The target is a DUF427 domain-containing protein from Actinomycetes.

Target sequence: MRRHSVIASLDGIVLARTERALRIEGNYYIPEGDVRVTLRSSVLTTLCVWKGVARYRHLELDDRTLPDAAWTYPLPSPLAWPIRRMIAFAPGSGVVVHRAKEYRP

Starting minibinder sequence: DEDEDEEEEEEEKRKLKQLIFEIIYQIYSKKLERLYDENEKEFERKVKKVGGGGDSEKKIEKLFNKFIKKMSREWFKLLKKFLKEYKKVFQ

Predicted complex (target, then binder):
């Protein structure tokens, strides 16, 4: 599975930066250790039939909280195992994830 | 007011359902962790028996494919059981 260099940002603030992102179904998955902001557990849970049970997280910043702005798969299927516990930022949350070559602060 | 009492009762019901969900999820997650752990150990034992002969890479690829197929079947069985328990709580 191909690795990507990506930057996740919100309003000019870098939330995560990695050279080891995986891309599945249009979403970048970032190693949890490369995320620079606090993610607090949410009650929101969804199901992907082939990836498994997704658990959502709130994104906490100094001045605000973005509810359900990220998700993770703690126990994905064997086919999706490489994304285990990695973080995907939700589309429409305001967080923009793009290739590091394309990032413009 | 009576509307505030009804809202408090509904919030308590939601909290109880969420607690039950987390218990069911923890049971499911422990079973999955055990499934992965046991099958990974079995796979490693089989790979060690292959040895270093000329066909070893092909034999290991076959073992890995069988391992993935078995893991996927068992993973889906546990997921289906979890969803069945989830429906009992949230219907």
């Amino acid at each position: 599975m191909r690795r990507h260099s990506v930057i996740a940002s919100l309003d000019g603030i870098v939330l995560a930066r990695t050279e080891r992102a995986l891309r599945i179904e249009g979403n970048y998955y970032i190693p949890e250790g490369d995320v620079r902001v606090t993610l607090r557990s949410s009650v929101l849970t969804t199901l992907c039939v082939w990836k498994g049970v997704a658990r959502y997280r709130h994104l906490e910043l100094d001045d605000r909280t973005l509810p359900d702005a990220a998700w993770t798969y703690p126990l994905p299927s064997p086919l999706a195992w490489p994304i285990r516990r990695m973080i995907a930022f939700a589309p429409g949350s305001g967080v923009v994830v793009h290739r590091a070559k394309e990032y413009r602060p | 007011d009576e509307d505030e009492d009804e809202e408090e009762e509904e919030e308590e019901k939601r909290k109880l359902k969420q607690l039950i969900f987390e218990i069911i999820y923890q049971i499911y997650s422990k079973k999955l962790e055990r499934l992965y752990d046991e099958n990974e150990k079995e796979f490693e034992r089989k790979v060690k028996k292959v040895g270093g002969g000329g066909d070893s890479e092909k034999k290991i690829e076959k073992l890995f494919n069988k391992f993935i197929k078995k893991m996927s079947r068992e993973w889906f069985k546990l997921l289906k059981k979890f969803l069945k328990e989830y429906k009992k709580v949230f219907q």

All structures and binding outcomes here are computed predictions, and none has been measured.

Q: In the starting design, the first incumbent, binder Ser29 grazes target Leu75, Leu32 rests against it, and Phe82 meets target Val53. Binder Tyr36 hydrogen-bonds to the target's Pro76 backbone and contacts its Pro78 and Trp81. Does the mutant p.Ser29Leu+p.Leu32Ile+p.Tyr36Trp+p.Phe82Val retain less affinity than the incumbent?

A: Yes, its predicted affinity is far lower, and no reliable binding mode emerges. Tryptophan lacks tyrosine's hydroxyl and valine has less reach than phenylalanine, so both bonding and packing may suffer.

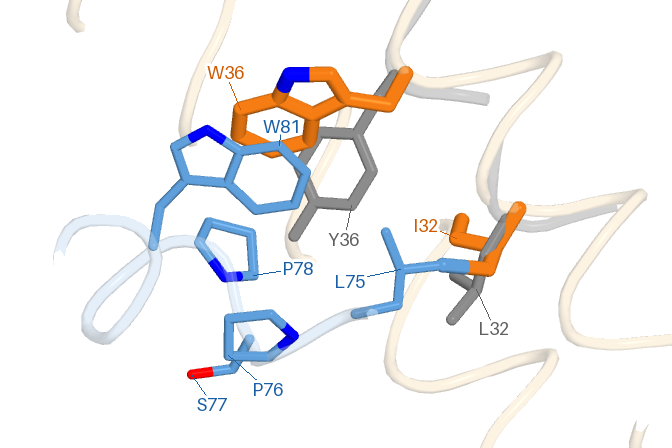
Binder p.Tyr36Trp+p.Leu32Ile near target Leu75, Pro76 and Trp81, with old side chains gray, new ones orange and target residues blue. Dashes in these pictures mark polar contacts in a single prediction; some don't hold up in repeat predictions, and the text doesn't count them.

Q: Binder Glu4, in helix 1, makes no lasting target contact, while Met71, in helix 2, lies against target Pro78. How does p.Glu4Pro+p.Met71Ala alter the interaction?

A: It leaves the modelled interaction essentially unaltered, and the incumbent stays. Binder Ala71 still meets target Pro78, and binder Glu33 gains a salt bridge to target Arg84. Methionine's length appears dispensable here.

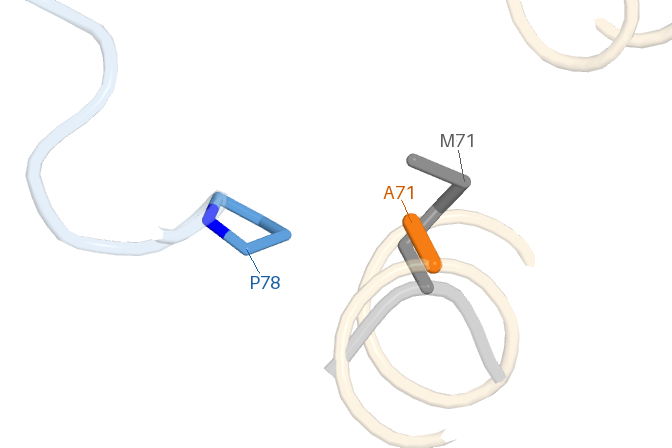
Binder p.Met71Ala beside target Pro78.

Q: Binder Tyr25 leans on target Arg55, Ser29 and Leu32 border target Leu75, and Met71 contacts target Pro78. Does p.Tyr25Phe+p.Ser29Trp+p.Leu32Lys+p.Met71Phe disrupt association?

A: Yes, predicted association is severely disrupted, and the binder cannot be placed with confidence. Added bulk, a lost hydroxyl or a charge beside the nonpolar target Leu75 could each be responsible.

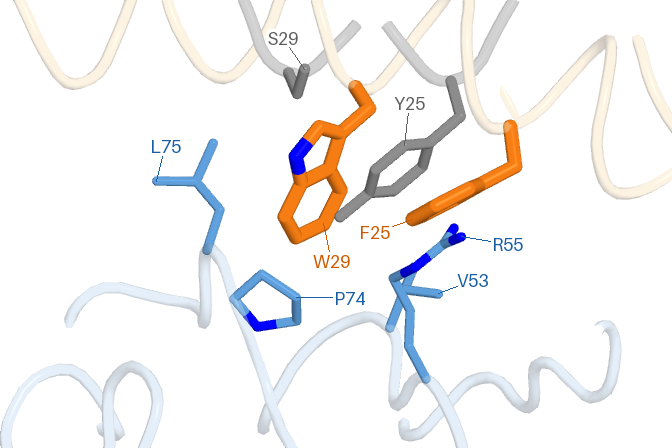
Binder p.Tyr25Phe+p.Ser29Trp near target Val53, Arg55, Pro74 and Leu75.

Q: The mutant p.Tyr25Arg+p.Leu32Gln replaces the helix 1 side chains lying against target Arg55 and Leu75. Does it retain less affinity than the incumbent?

A: Yes, it is expected to retain much less. No dependable complex is found. Arginine plausibly repels target Arg55, while polar glutamine would be a poorer partner for target Leu75.

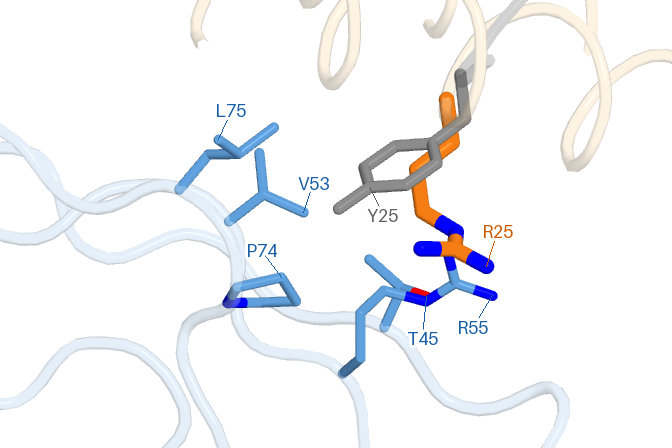
Binder p.Tyr25Arg, overlaid on the incumbent's pose, near target Thr45, Val53 and Arg55.

Q: Binder Glu40, in helix 1, has no stable target partner, and Leu83, in helix 2, touches target Leu47. What does p.Glu40Phe+p.Leu83Ile do to the interaction?

A: The predicted interaction is enhanced, and this mutant becomes the incumbent. Binder Ile83 keeps the contact with target Leu47, while Phe40 has no persistent contact in this model. A better fit of isoleucine or the removal of a charge may help, but the contacts do not explain the gain.

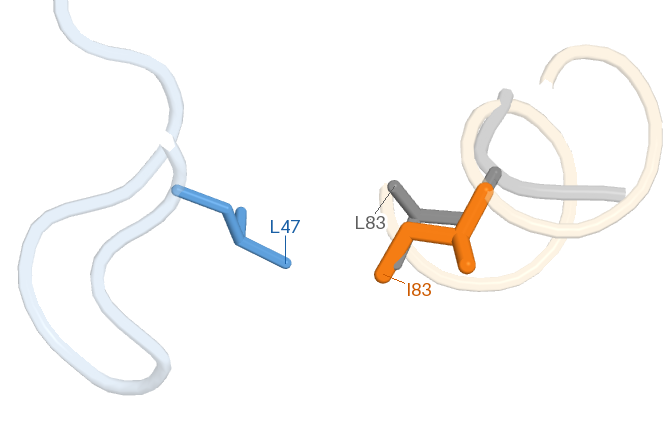
Binder p.Leu83Ile beside target Leu47.

Q: Binder Ile68 and Ser72, in helix 2, only brush target Pro78. Neither Glu42 in helix 1 nor Gly53 in the binder's loop holds a target contact. Does p.Glu42Lys+p.Gly53Pro+p.Ile68Met+p.Ser72Thr disrupt association?

A: No, computed association is promoted, and all four substitutions carry forward. Binder Met68 now nestles against target Pro78 and Leu79, Thr72 remains marginal, and the other two stay unengaged. Methionine's longer, flexible chain may reach this nonpolar patch better, and proline may stiffen the binder's loop, though neither effect is isolated.

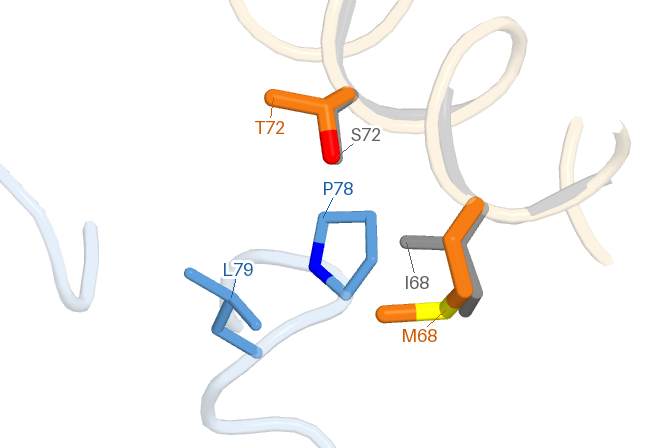
Binder p.Ile68Met+p.Ser72Thr near target Pro78 and Leu79.

Q: Binder Tyr25 now lies across target Val53 and Arg55, and Met71 still meets target Pro78. Does p.Tyr25Asp+p.Met71Trp retain less affinity than the incumbent?

A: Yes, far less by prediction, with no trustworthy bound arrangement. Although aspartate could attract target Arg55, it probably cannot replace an aromatic ring's broad packing surface. Tryptophan may also crowd target Pro78.

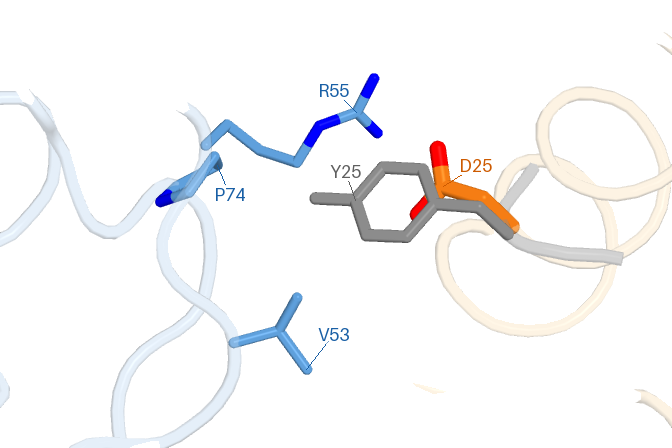
Binder p.Tyr25Asp, overlaid on the incumbent's pose, near target Val53, Arg55 and Pro74.

Q: Binder Glu4, Arg34 and Leu35, all in helix 1, lack regular target contacts, whereas Met71 rests on target Pro78. How does p.Glu4Pro+p.Arg34Lys+p.Leu35Met+p.Met71Ala alter the interaction?

A: The modelled interaction is enhanced, making this the new incumbent. Binder Ala71 only skims target Pro78 and the others gain no partner, so the contacts offer no explanation. Because p.Glu4Pro+p.Met71Ala is neutral in the starting design, the benefit may come from binder positions 34 and 35, or depend on the substitutions adopted since.

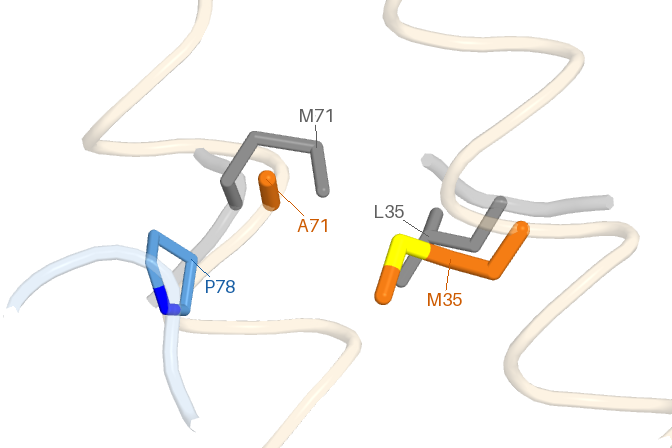
Binder p.Met71Ala+p.Leu35Met with target Pro78.

Q: Binder Glu22 forms a salt bridge with target Arg55. Binder Trp75, in helix 2, sits among target Lys51, Gly52, Pro76, Ser77 and Pro78, hydrogen-bonding to the target backbone at Leu75 and Pro76. Does p.Glu22Trp+p.Trp75Thr disrupt association?

A: Yes, association is predicted to be badly disrupted, and no convincing docking remains. Threonine is probably too small to span two target loops as the indole ring does, and tryptophan at position 22 cannot form the salt bridge. Either loss could dominate.

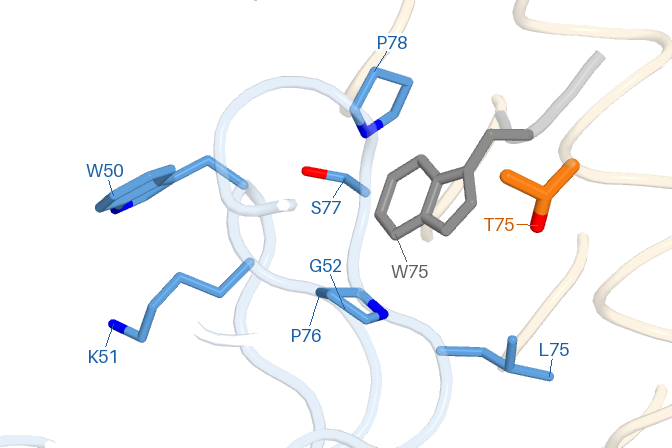
Binder p.Trp75Thr among target Trp50 to Gly52 and Leu75 to Pro78.

Q: Binder Tyr25 covers target Val53 and Arg55, Glu33 adjoins target Leu75, Phe40 now reaches target Trp81, and Phe76 grazes target Val49. Does p.Tyr25His+p.Glu33Ser+p.Phe40Leu+p.Phe76Tyr retain less affinity than the incumbent?

A: Yes, computed affinity falls steeply, and the binder's placement becomes uncertain. Three contacting side chains in helix 1 shrink together, which likely thins the packing along that helix.

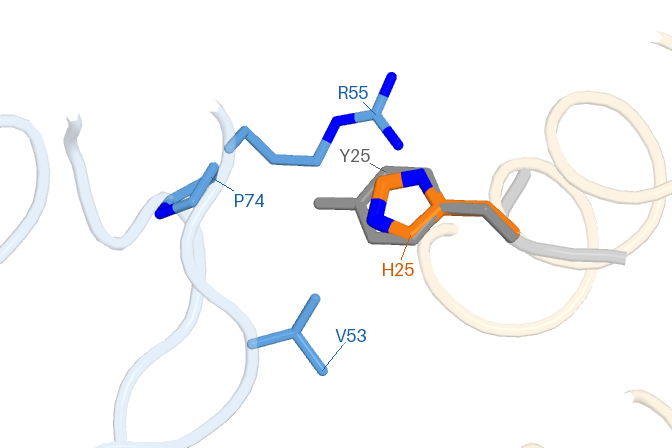
Binder p.Tyr25His, overlaid on the incumbent's pose, near target Val53, Arg55 and Pro74.

Q: Binder Ser29 lightly touches target Leu75, while binder Asp5, Lys46 and Phe90 have no consistent target contact. What does p.Asp5Asn+p.Ser29Met+p.Lys46Glu+p.Phe90Tyr do to the interaction?

A: It leaves the predicted interaction about the same, so the incumbent is kept. Binder Met29 settles against target Pro74 and Leu75, and the rest remain uninvolved. There seems to be room for a flexible nonpolar chain here, but extra contact need not bring a net gain.

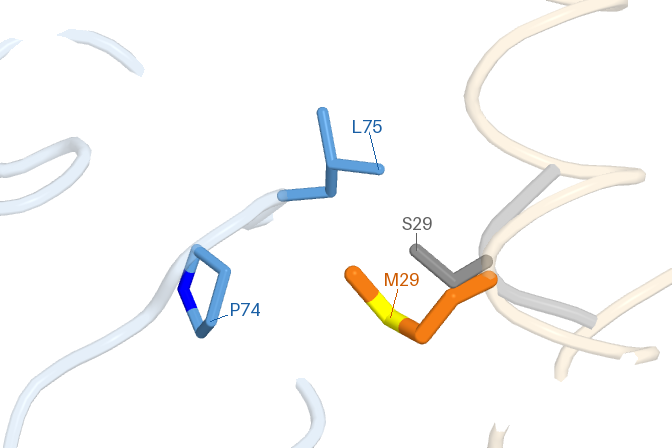
Binder p.Ser29Met beside target Pro74 and Leu75.

Q: Binder Tyr25 contacts target Val53 and Arg55, and Tyr36 bonds to the target's Pro76 backbone while touching its Pro78 and Trp81. Does p.Tyr25Gln+p.Tyr36Phe disrupt association?

A: Yes, modelled association is strongly disrupted, with no well-defined complex. Phenylalanine keeps the ring but cannot donate the hydrogen bond, while glutamine offers polarity without a ring. Either could account for the decline.

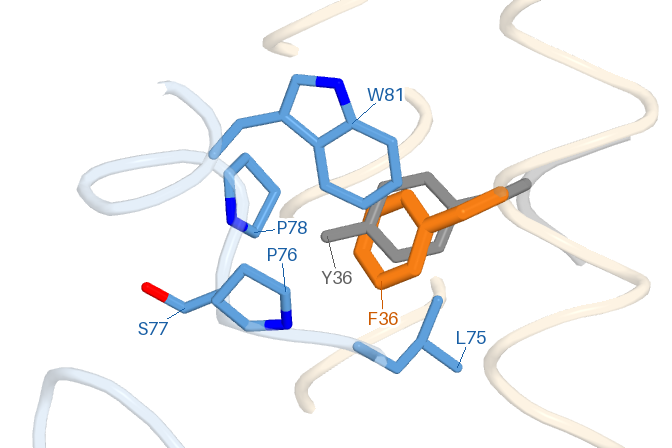
Binder p.Tyr36Phe near target Pro76, Pro78 and Trp81.

Q: Binder Phe21 rests on target Thr45, Glu22 pairs with target Arg55, Tyr25 covers target Val53 and Arg55, and Tyr36 bonds to target Pro76. Does p.Phe21Leu+p.Glu22Asn+p.Tyr25Phe+p.Tyr36Phe retain less affinity than the incumbent?

A: Yes, it is expected to retain far less, and its bound position is unresolved. Keeping rings at binder positions 25 and 36 is not enough, perhaps because both hydroxyls, the salt bridge and the ring at position 21 disappear together.

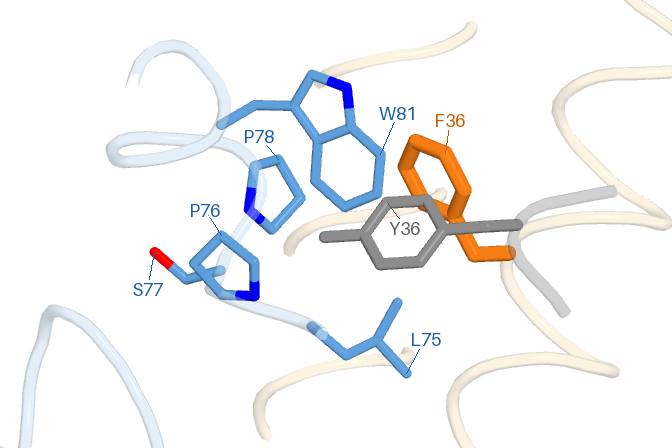
Binder p.Tyr36Phe alongside target Leu75 to Pro78 and Trp81.

Q: Binder Tyr25 meets target Val53 and Arg55, and Leu79, in helix 2, presses against target Leu47. How does p.Tyr25His+p.Leu79Ile alter the interaction?

A: The computed interaction is greatly diminished, leaving no credible binding geometry. Histidine is smaller and more polar than tyrosine, and isoleucine branches nearer the backbone than leucine, so either may fit these target strands poorly.

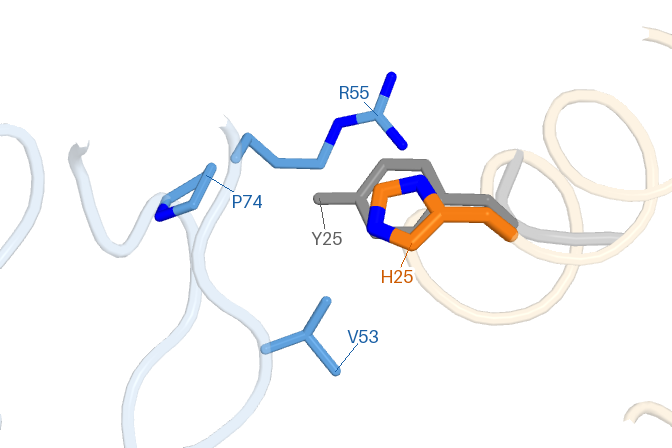
Binder p.Tyr25His, superimposed on the incumbent's pose, beside target Val53 and Arg55.

Q: Along helix 1, binder Phe21, Tyr28 and Glu33 touch target Thr45, Val53 and Leu75, respectively, and Tyr36 engages target Pro76, Pro78 and Trp81. Does p.Phe21Leu+p.Tyr28Arg+p.Glu33Gln+p.Tyr36His disrupt association?

A: Yes, predicted association is heavily disrupted, and the binder shifts. Its Leu21 and Arg28 hold no contact, Glu22 loses its salt bridge, and Tyr25 leaves target Val53 and Arg55. Binder Gln33 touches target Val53 and hydrogen-bonds to the backbone there and at Leu75, while His36 keeps the bond to target Pro76. Binder His36, Asp37 and Phe40 gather on target Leu75, and Gln26 reaches target Leu47. These new contacts apparently cannot make up for those lost.

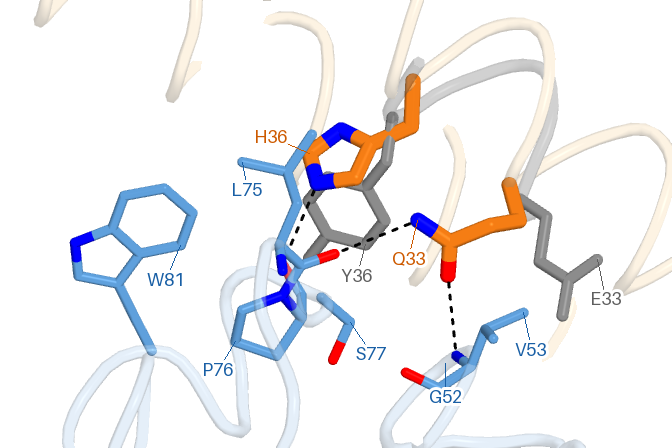
Binder p.Tyr36His+p.Glu33Gln near target Val53, Leu75 and Pro76, with the incumbent overlaid on the mutant's pose.

Q: Binder Phe21 contacts target Thr45, Tyr28 and Phe82 share target Val53, and Phe40 meets target Trp81. Does p.Phe21Tyr+p.Tyr28His+p.Phe40Tyr+p.Phe82Met retain less affinity than the incumbent?

A: Yes, predicted affinity is much lower, and no clear binding mode survives. Three rings become more polar and another is removed, which may weaken nonpolar packing at several sites.

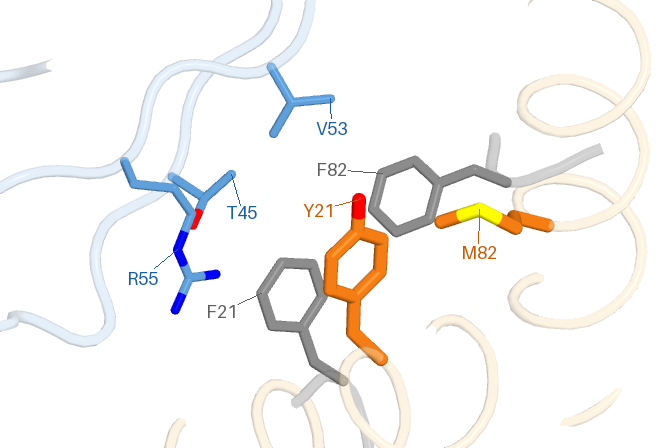
Binder p.Phe21Tyr+p.Phe82Met, overlaid on the incumbent's pose, near target Thr45, Val53 and Arg55.

The best design overall combines p.Glu40Phe+p.Leu83Ile, p.Glu42Lys+p.Gly53Pro+p.Ile68Met+p.Ser72Thr and p.Glu4Pro+p.Arg34Lys+p.Leu35Met+p.Met71Ala. It is predicted to bind far better than the starting design, through a confidently modelled interface.

Final sequence: DEDPDEEEEEEEKRKLKQLIFEIIYQIYSKKLEKMYDENFKKFERKVKKVGGPGDSEKKIEKLFNKFMKKATREWFKLLKKFIKEYKKVFQ

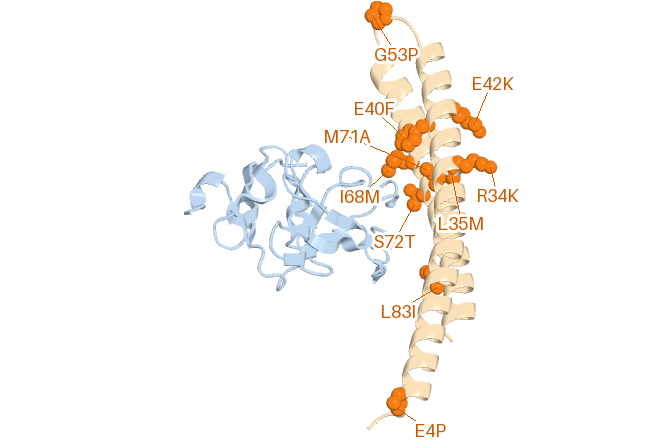
The final complex, with the target pale blue, the binder pale orange and side chains that differ from the start as orange spheres.

Against this target, the predictions favor a largely aromatic, nonpolar face with a few well-placed polar groups. Facing the target's strands, that means rings at binder positions 21, 25, 28 and 82 to cover target Thr45, Val53 and Arg55, an acid at 22 to pair with that arginine, and aliphatic Leu79 and Ile83 against target Leu47. Facing its loops, binder Tyr36 and Trp75 combine packing with hydrogen bonds to the target backbone. They are supported by binder Leu32 and Glu33 on target Leu75, Phe40 on target Trp81, and Met68 on target Pro78. Alanine suffices at binder position 71.

The predictions disfavor rebuilding this core. Every mutant that replaces binder Tyr25, Tyr36 or Trp75 fares far worse, even when the replacement is similar, although each also carries other substitutions. Polar replacements for binder Leu32, large rings at 29 or 71, and loss of the acid at 22 are suspect on the same shared evidence. The predicted gains come from keeping the central contacts and adjusting the residues around and beyond them.